# Editing a nanobody against a JAB domain-containing protein

A histidine on one strand of the target, a JAB domain-containing protein from Burkholderiaceae, meets the starting nanobody in two ways: it hydrogen-bonds to an aspartate and rests against isoleucines. Elsewhere the site offers aromatic rings, methionines and acidic side chains.

The target sequence is: MSKCYLTAFGHVELTDDVLDTLYRYRQIKATSSEAGGQLFARFDADRMVILCATEPTTKSRRGRTFFWPSRRDEQQEIEALFADGLHYVGDWHSHPESFPEPSSADIDKIQGIYGNSKHDLNCMMMLIVGTSETAEGIWFGSVSEDGLHPAKLVE

The starting nanobody is: QVQLQESGGGSVQAGGSLRLSCVASGSISGNFIMDWYRQAPGKQRELVAGIYGDGYAAYGDFVKGRFTISRDNAKNTVYLQMDSLKPEDTAVYYCAAIVFSATSGFGQYWGHGTQVTVSS

All structures and binding effects here are computed, and only experiments could confirm them. Numbering runs sequentially along each chain, without an antibody scheme. Edits are always to the binder, and each round starts from the working design, the best so far.

1. What does Tyr56Lys/Phe100Met do? In CDR2, Tyr56 touches target Ile78 and His119 and hydrogen-bonds to Glu79, while in CDR3, Phe100 meets target Phe43 and Leu121 through Cys123. Predicted affinity is about unchanged, and the edits are left behind. Lys56 only grazes target Gln75, and Met100 keeps Phe43 and Cys123, suggesting that neither original ring is indispensable.

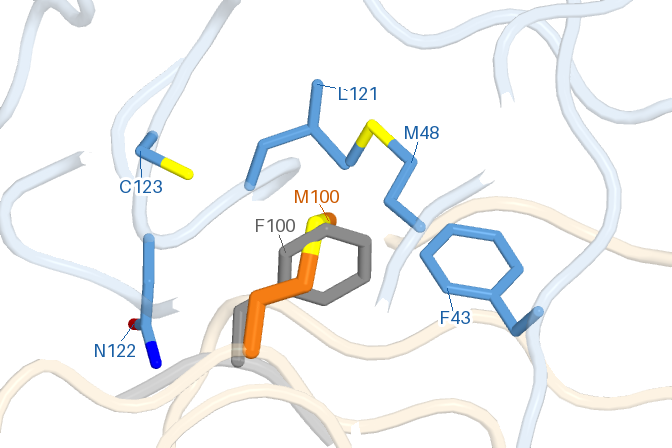
Phe100Met is shown with target Phe43, Leu121 and Cys123, the old side chain gray, the new one orange and the target residues blue. Throughout, dashed lines are the polar contacts of just the one model drawn; the discussion ignores those that don't recur across predictions.

2. How does Tyr52Thr/Tyr59Phe/Gly107Thr fare? In CDR2, Tyr52 lies against target His119 and Leu121 and Tyr59 brushes Phe82 and Ala83, while CDR3's Gly107 just reaches target Ala45. Predicted affinity decreases sharply. No reliable pose emerges; losing the ring at 52 is a plausible cause, but the edits cannot be separated.

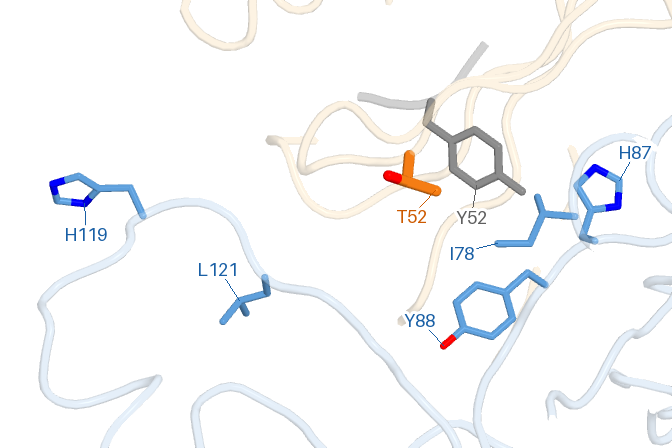
Tyr52Thr is shown with target Tyr88, His119 and Leu121.

3. What follows from Gly50Tyr/Ile98Met/Phe100Glu? CDR2's Gly50 skims target Phe82, CDR3's Ile98 rests on target Phe43 and His87, and Phe100 shares Phe43. The result is a large predicted loss, with no dependable placement. A charge among nonpolar groups could be costly, as could bulk in place of glycine.

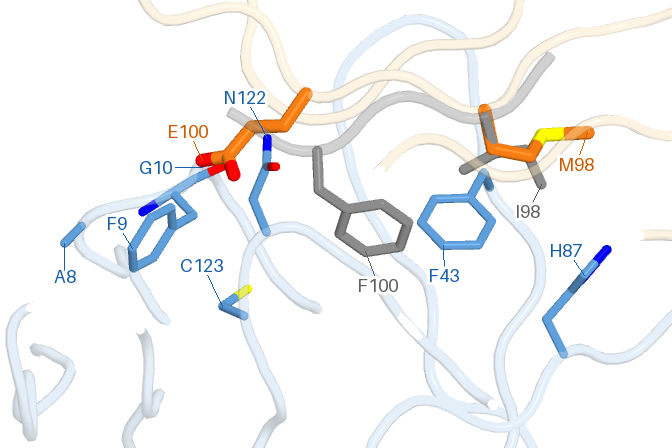
Phe100Glu and Ile98Met appear with target Phe9, Phe43 and His87.

4. Does Phe106Leu, in CDR3, make a difference? Phe106 forms a backbone hydrogen bond with target Phe9 and also touches Gly10, Val12, Met48 and Met125. The variant is predicted to bind more tightly and becomes the working design. Leu106 keeps the backbone bond and Met48, and now meets target Phe43, Asp46 and Arg47. Its smaller, branched side chain may fit this spot better, even though the hydrogen bonds from binder Asn31 and Tyr56 disappear.

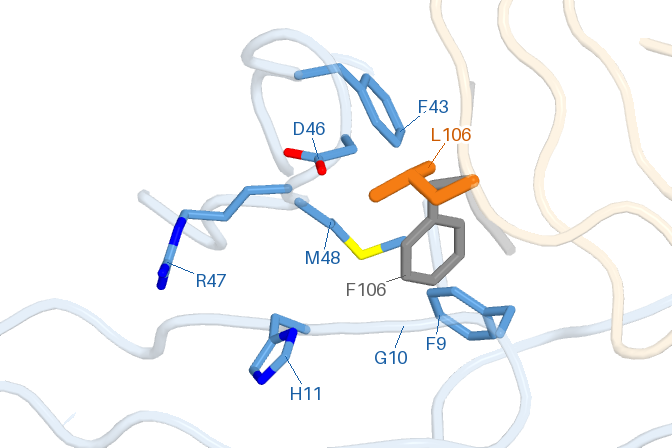
Phe106Leu is shown with target Phe9, Phe43, Asp46, Arg47 and Met48.

5. What about Tyr56Gln/Tyr59Trp? Tyr56 now lies on Gln75 and Ile78 of a target helix, and Tyr59 brushes Phe82 and Ala83. The pair scores far below the working design. With the pose uncertain, either lost nonpolar contact at 56 or added bulk at 59 might be responsible.

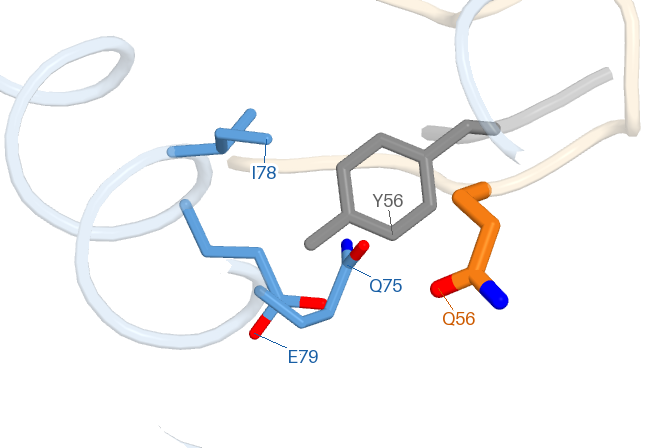
Tyr56Gln appears with target Gln75, Ile78 and Glu79.

6. How does CDR2 respond to Gly50Asn/Tyr52Lys/Asp54Glu? Gly50 is near target Phe82, Tyr52 now touches target Tyr88 and hydrogen-bonds to its backbone, and Asp54 hydrogen-bonds to target His119. The modelled interaction gets much weaker. No trustworthy pose remains, perhaps because the replacements cannot reproduce the geometry of those bonds.

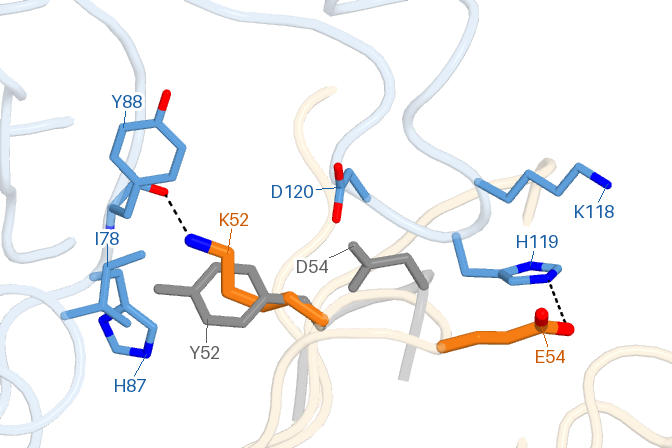
Tyr52Lys and Asp54Glu are shown with target Tyr88 and His119.

7. What does Gly53Ser do alone? This CDR2 glycine makes only glancing contact with target His119 and Asp120. Predicted affinity decreases steeply, and the binder cannot be placed with confidence. The contacts do not explain this, though the loop may need a backbone shape that glycine adopts more easily than serine.

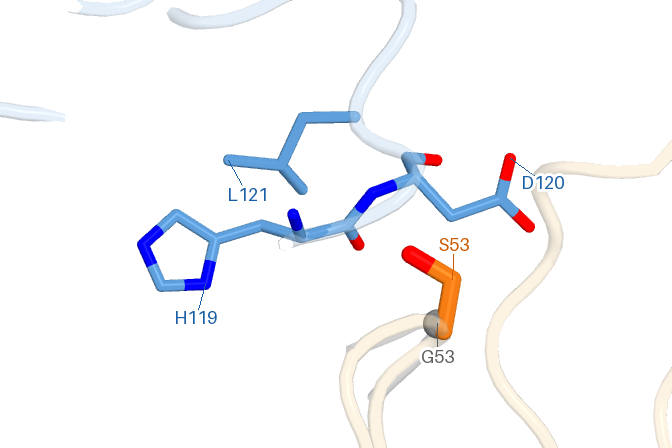
Gly53Ser is laid onto the earlier design's pose beside target His119, Asp120 and Leu121.

8. Where does Ser29Tyr/Ile98Glu/Phe100Ile lead? CDR1's Ser29 has no lasting target contact, Ile98 meets target Phe43 and His87, and Phe100 sits among target Phe9, Phe43, Met48 and Cys123. It leads to a large predicted loss and an unsettled pose. As in round 3, glutamate at a nonpolar contact is a suspect, but it is not tested alone.

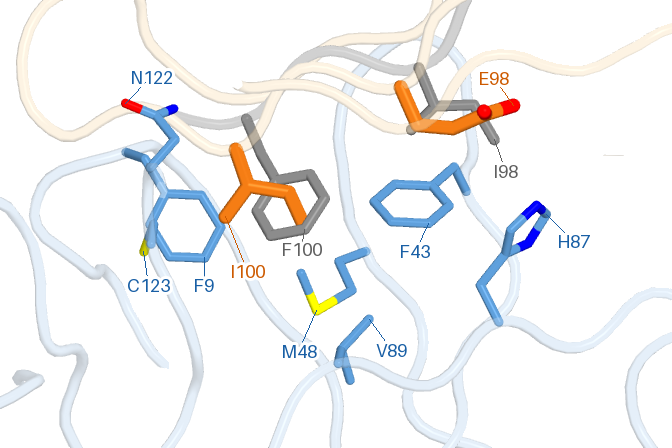
Phe100Ile and Ile98Glu appear with target Phe9, Phe43, Met48 and His87.

9. What comes of Tyr56Leu/Phe100Trp/Ala102Arg? Tyr56 rests on target Gln75 and Ile78, Phe100 occupies the nonpolar patch around Phe43, and CDR3's Ala102 grazes target Ala8 and Phe9. Predicted affinity increases, and all three edits carry forward. Leu56 touches target Ile78 and His119, while Trp100 adds target Val89, Leu121 and a hydrogen bond to the Cys123 backbone. Arg102 forms a salt bridge with target Asp146 and a hydrogen bond to His149. Reaching these polar partners probably helps, although no single edit can take the credit.

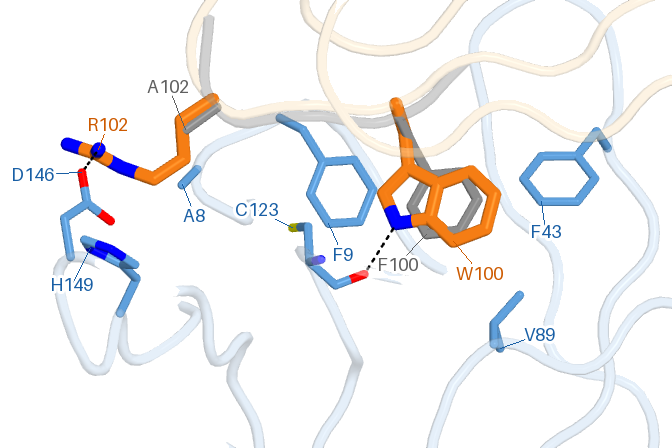
Phe100Trp and Ala102Arg are shown with target Phe43, Cys123, Asp146 and His149.

10. Does Tyr52Phe/Tyr59Phe/Gly105Asn matter? Tyr52 hydrogen-bonds to the backbone of target Tyr88 and also touches Ile78, His119 and Leu121. Tyr59 skims the target helix, and CDR3's Gly105 skims target Phe9. The variant is predicted to bind far more weakly and has no reliable pose. Phenylalanine lacks the hydroxyl for the Tyr88 bond, a possible cause alongside the lost glycine.

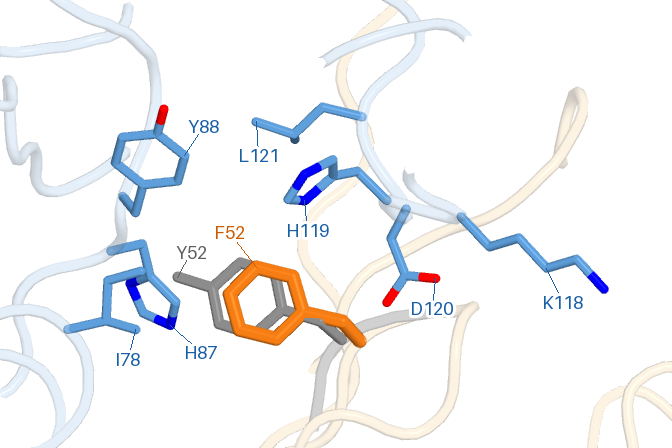
Tyr52Phe appears with target Ile78, Tyr88, His119 and Leu121.

11. What is the effect of Ala58Arg/Gly107Arg? CDR2's Ala58 sits against target Glu79 and Phe82, while Gly107 has no steady partner. This variant scores far below the working design, and its placement is uncertain. Despite the nearby acid, arginine may be too large for the space alanine fills.

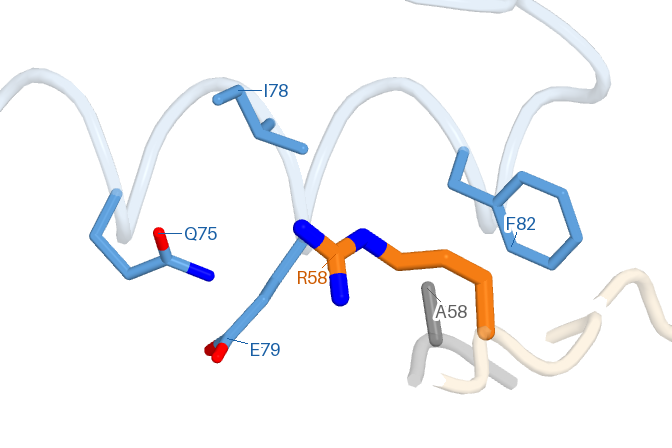
Ala58Arg is shown with target Glu79 and Phe82.

12. How does Asn31Ile/Trp100Phe compare? CDR1's Asn31 touches target Leu121, and Trp100 spans the nonpolar patch while bonding to the target Cys123 backbone. The modelled interaction gets stronger, making this the working design. Ile31 hydrogen-bonds through its backbone to target Asn122, Phe100 reaches target Met124 and Met125, and binder Phe32 gains target Val89 and Met124. The loops may repack together in a way that outweighs the lost tryptophan bond.

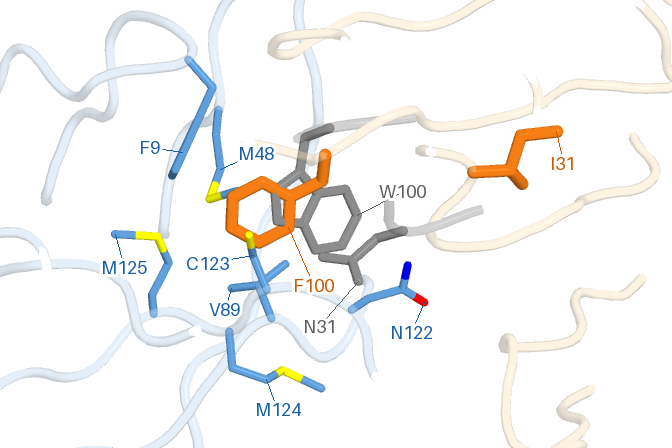
Trp100Phe and Asn31Ile appear with target Asn122, Cys123, Met124 and Met125.

13. What happens with Gly53Ser/Ala58Arg? Gly53 now lacks a stable target contact, and Ala58 still meets target Glu79 and Phe82. A large predicted loss follows, without a dependable pose. It echoes rounds 7 and 11, and either edit might be enough.

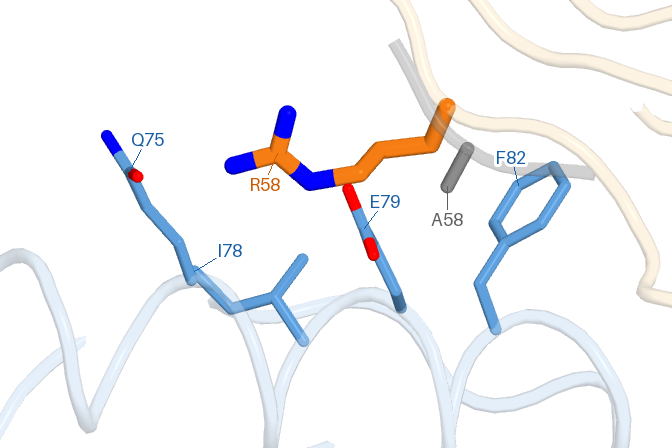
Ala58Arg appears with target Gln75, Ile78, Glu79 and Phe82.

14. What does removing a charge with Asp54Asn do? Asp54 currently lies against target Trp68. Predicted affinity decreases. Asn54 only brushes target Asp120, while binder Ile31 loses its bond to Asn122 and binder Phe32 and Phe100 part from Met124. A small change seems to shift neighbouring loops, though the contacts do not show why.

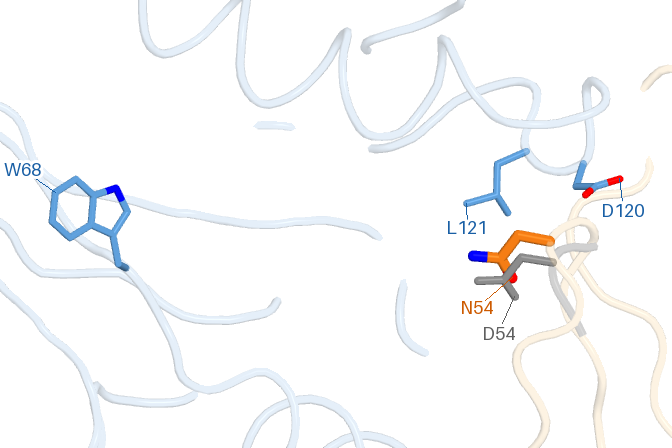
Asp54Asn is shown with target Trp68, Asp120 and Leu121.

15. How does Tyr52Leu fare alone? Tyr52 leans on target Tyr88 and hydrogen-bonds to its backbone. The variant is predicted to bind much more weakly. Leu52 scarcely reaches Tyr88, and binder Leu106 loses its packing against target Phe9. Consistent with the threonine, lysine and phenylalanine variants, this position appears to need tyrosine's reach and hydroxyl.

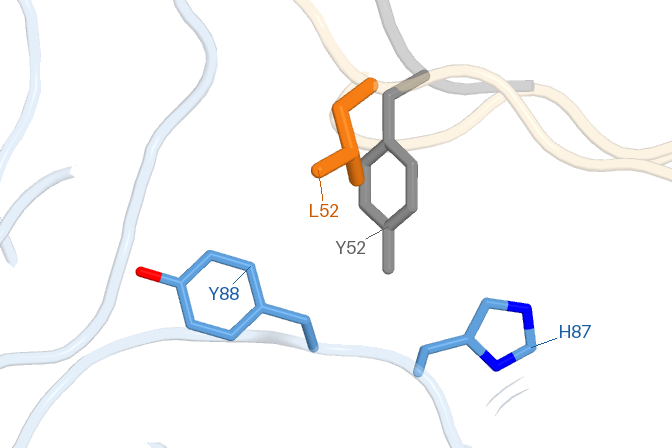
Tyr52Leu appears with target His87 and Tyr88.

16. What results from Ile31Asn/Ile98Thr? The Ile31 backbone bonds to target Asn122, and Ile98 covers target Phe43 and His87. The modelled interaction gets far weaker. Asn31 touches target Leu121 and Asn122 without that bond, Thr98 keeps only Phe43, and binder Phe32 leaves target Val89 and Met124. Both smaller, polar replacements may contribute by loosening the packing.

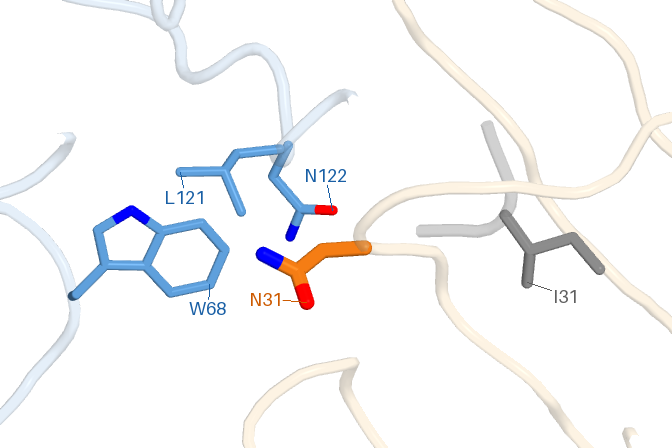
Ile31Asn is shown with target Trp68, Leu121 and Asn122, the old binder laid onto the new pose.

17. What does Ala58Arg do by itself? The alanine's methyl group lies against target Glu79 and Phe82. Predicted affinity decreases greatly. Arg58 touches target Ile78 and Phe82 but forms no salt bridge with Glu79, and binder Ile31, Phe32 and Asp35 lose contacts. Bulk here probably nudges the binder out of position.

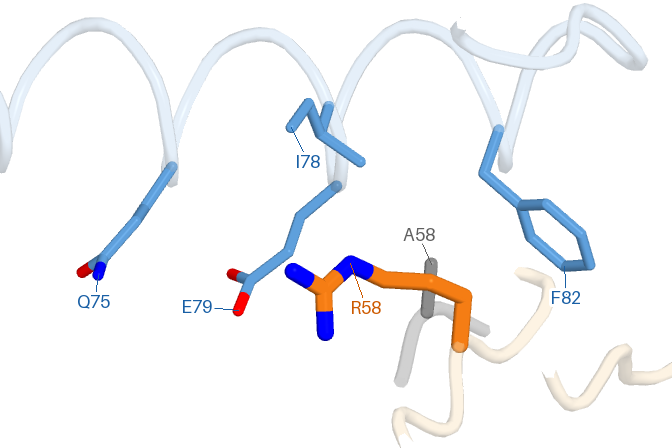
Ala58Arg is shown beside target Ile78, Glu79 and Phe82.

The best design comes from round 12 and carries Asn31Ile/Tyr56Leu/Ala102Arg/Phe106Leu, with position 100 back at phenylalanine. It scores far above the start in predicted binding, and its modelled interface is moderately confident.

Its sequence is: QVQLQESGGGSVQAGGSLRLSCVASGSISGIFIMDWYRQAPGKQRELVAGIYGDGLAAYGDFVKGRFTISRDNAKNTVYLQMDSLKPEDTAVYYCAAIVFSRTSGLGQYWGHGTQVTVSS

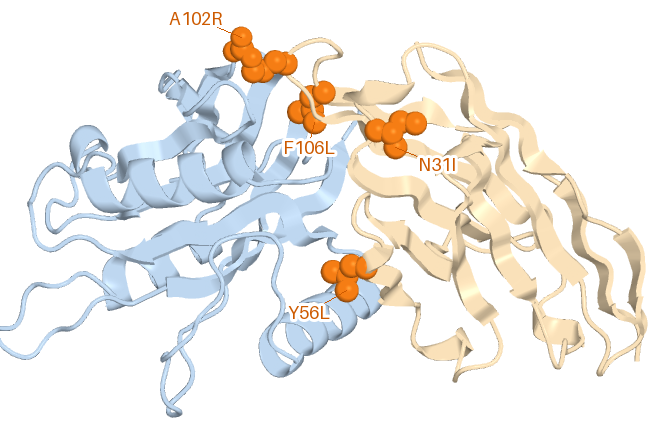
The final complex is shown with the target pale blue, the binder pale orange and the side chains that differ from the start as orange spheres.

The predictions favor a nonpolar CDR3 core of Ile98, Phe100 and Leu106 over target Phe9, Phe43 and Met48, with Leu106 the only gain shown in isolation. In CDR2 they favor Tyr52 bonding to the target Tyr88 backbone, aspartate at 54, glycine at 53 and a small residue at 58. Ile31 by target Asn122, Leu56 on the helix and Arg102 paired with target Asp146 are supported only in combination with other edits. Binder Asp35 bonds to target His87 at both start and finish but is never varied. The predictions argue against replacing Tyr52, enlarging 53 or 58 and, less certainly, placing polar or acidic side chains at 98 or an acid at 100.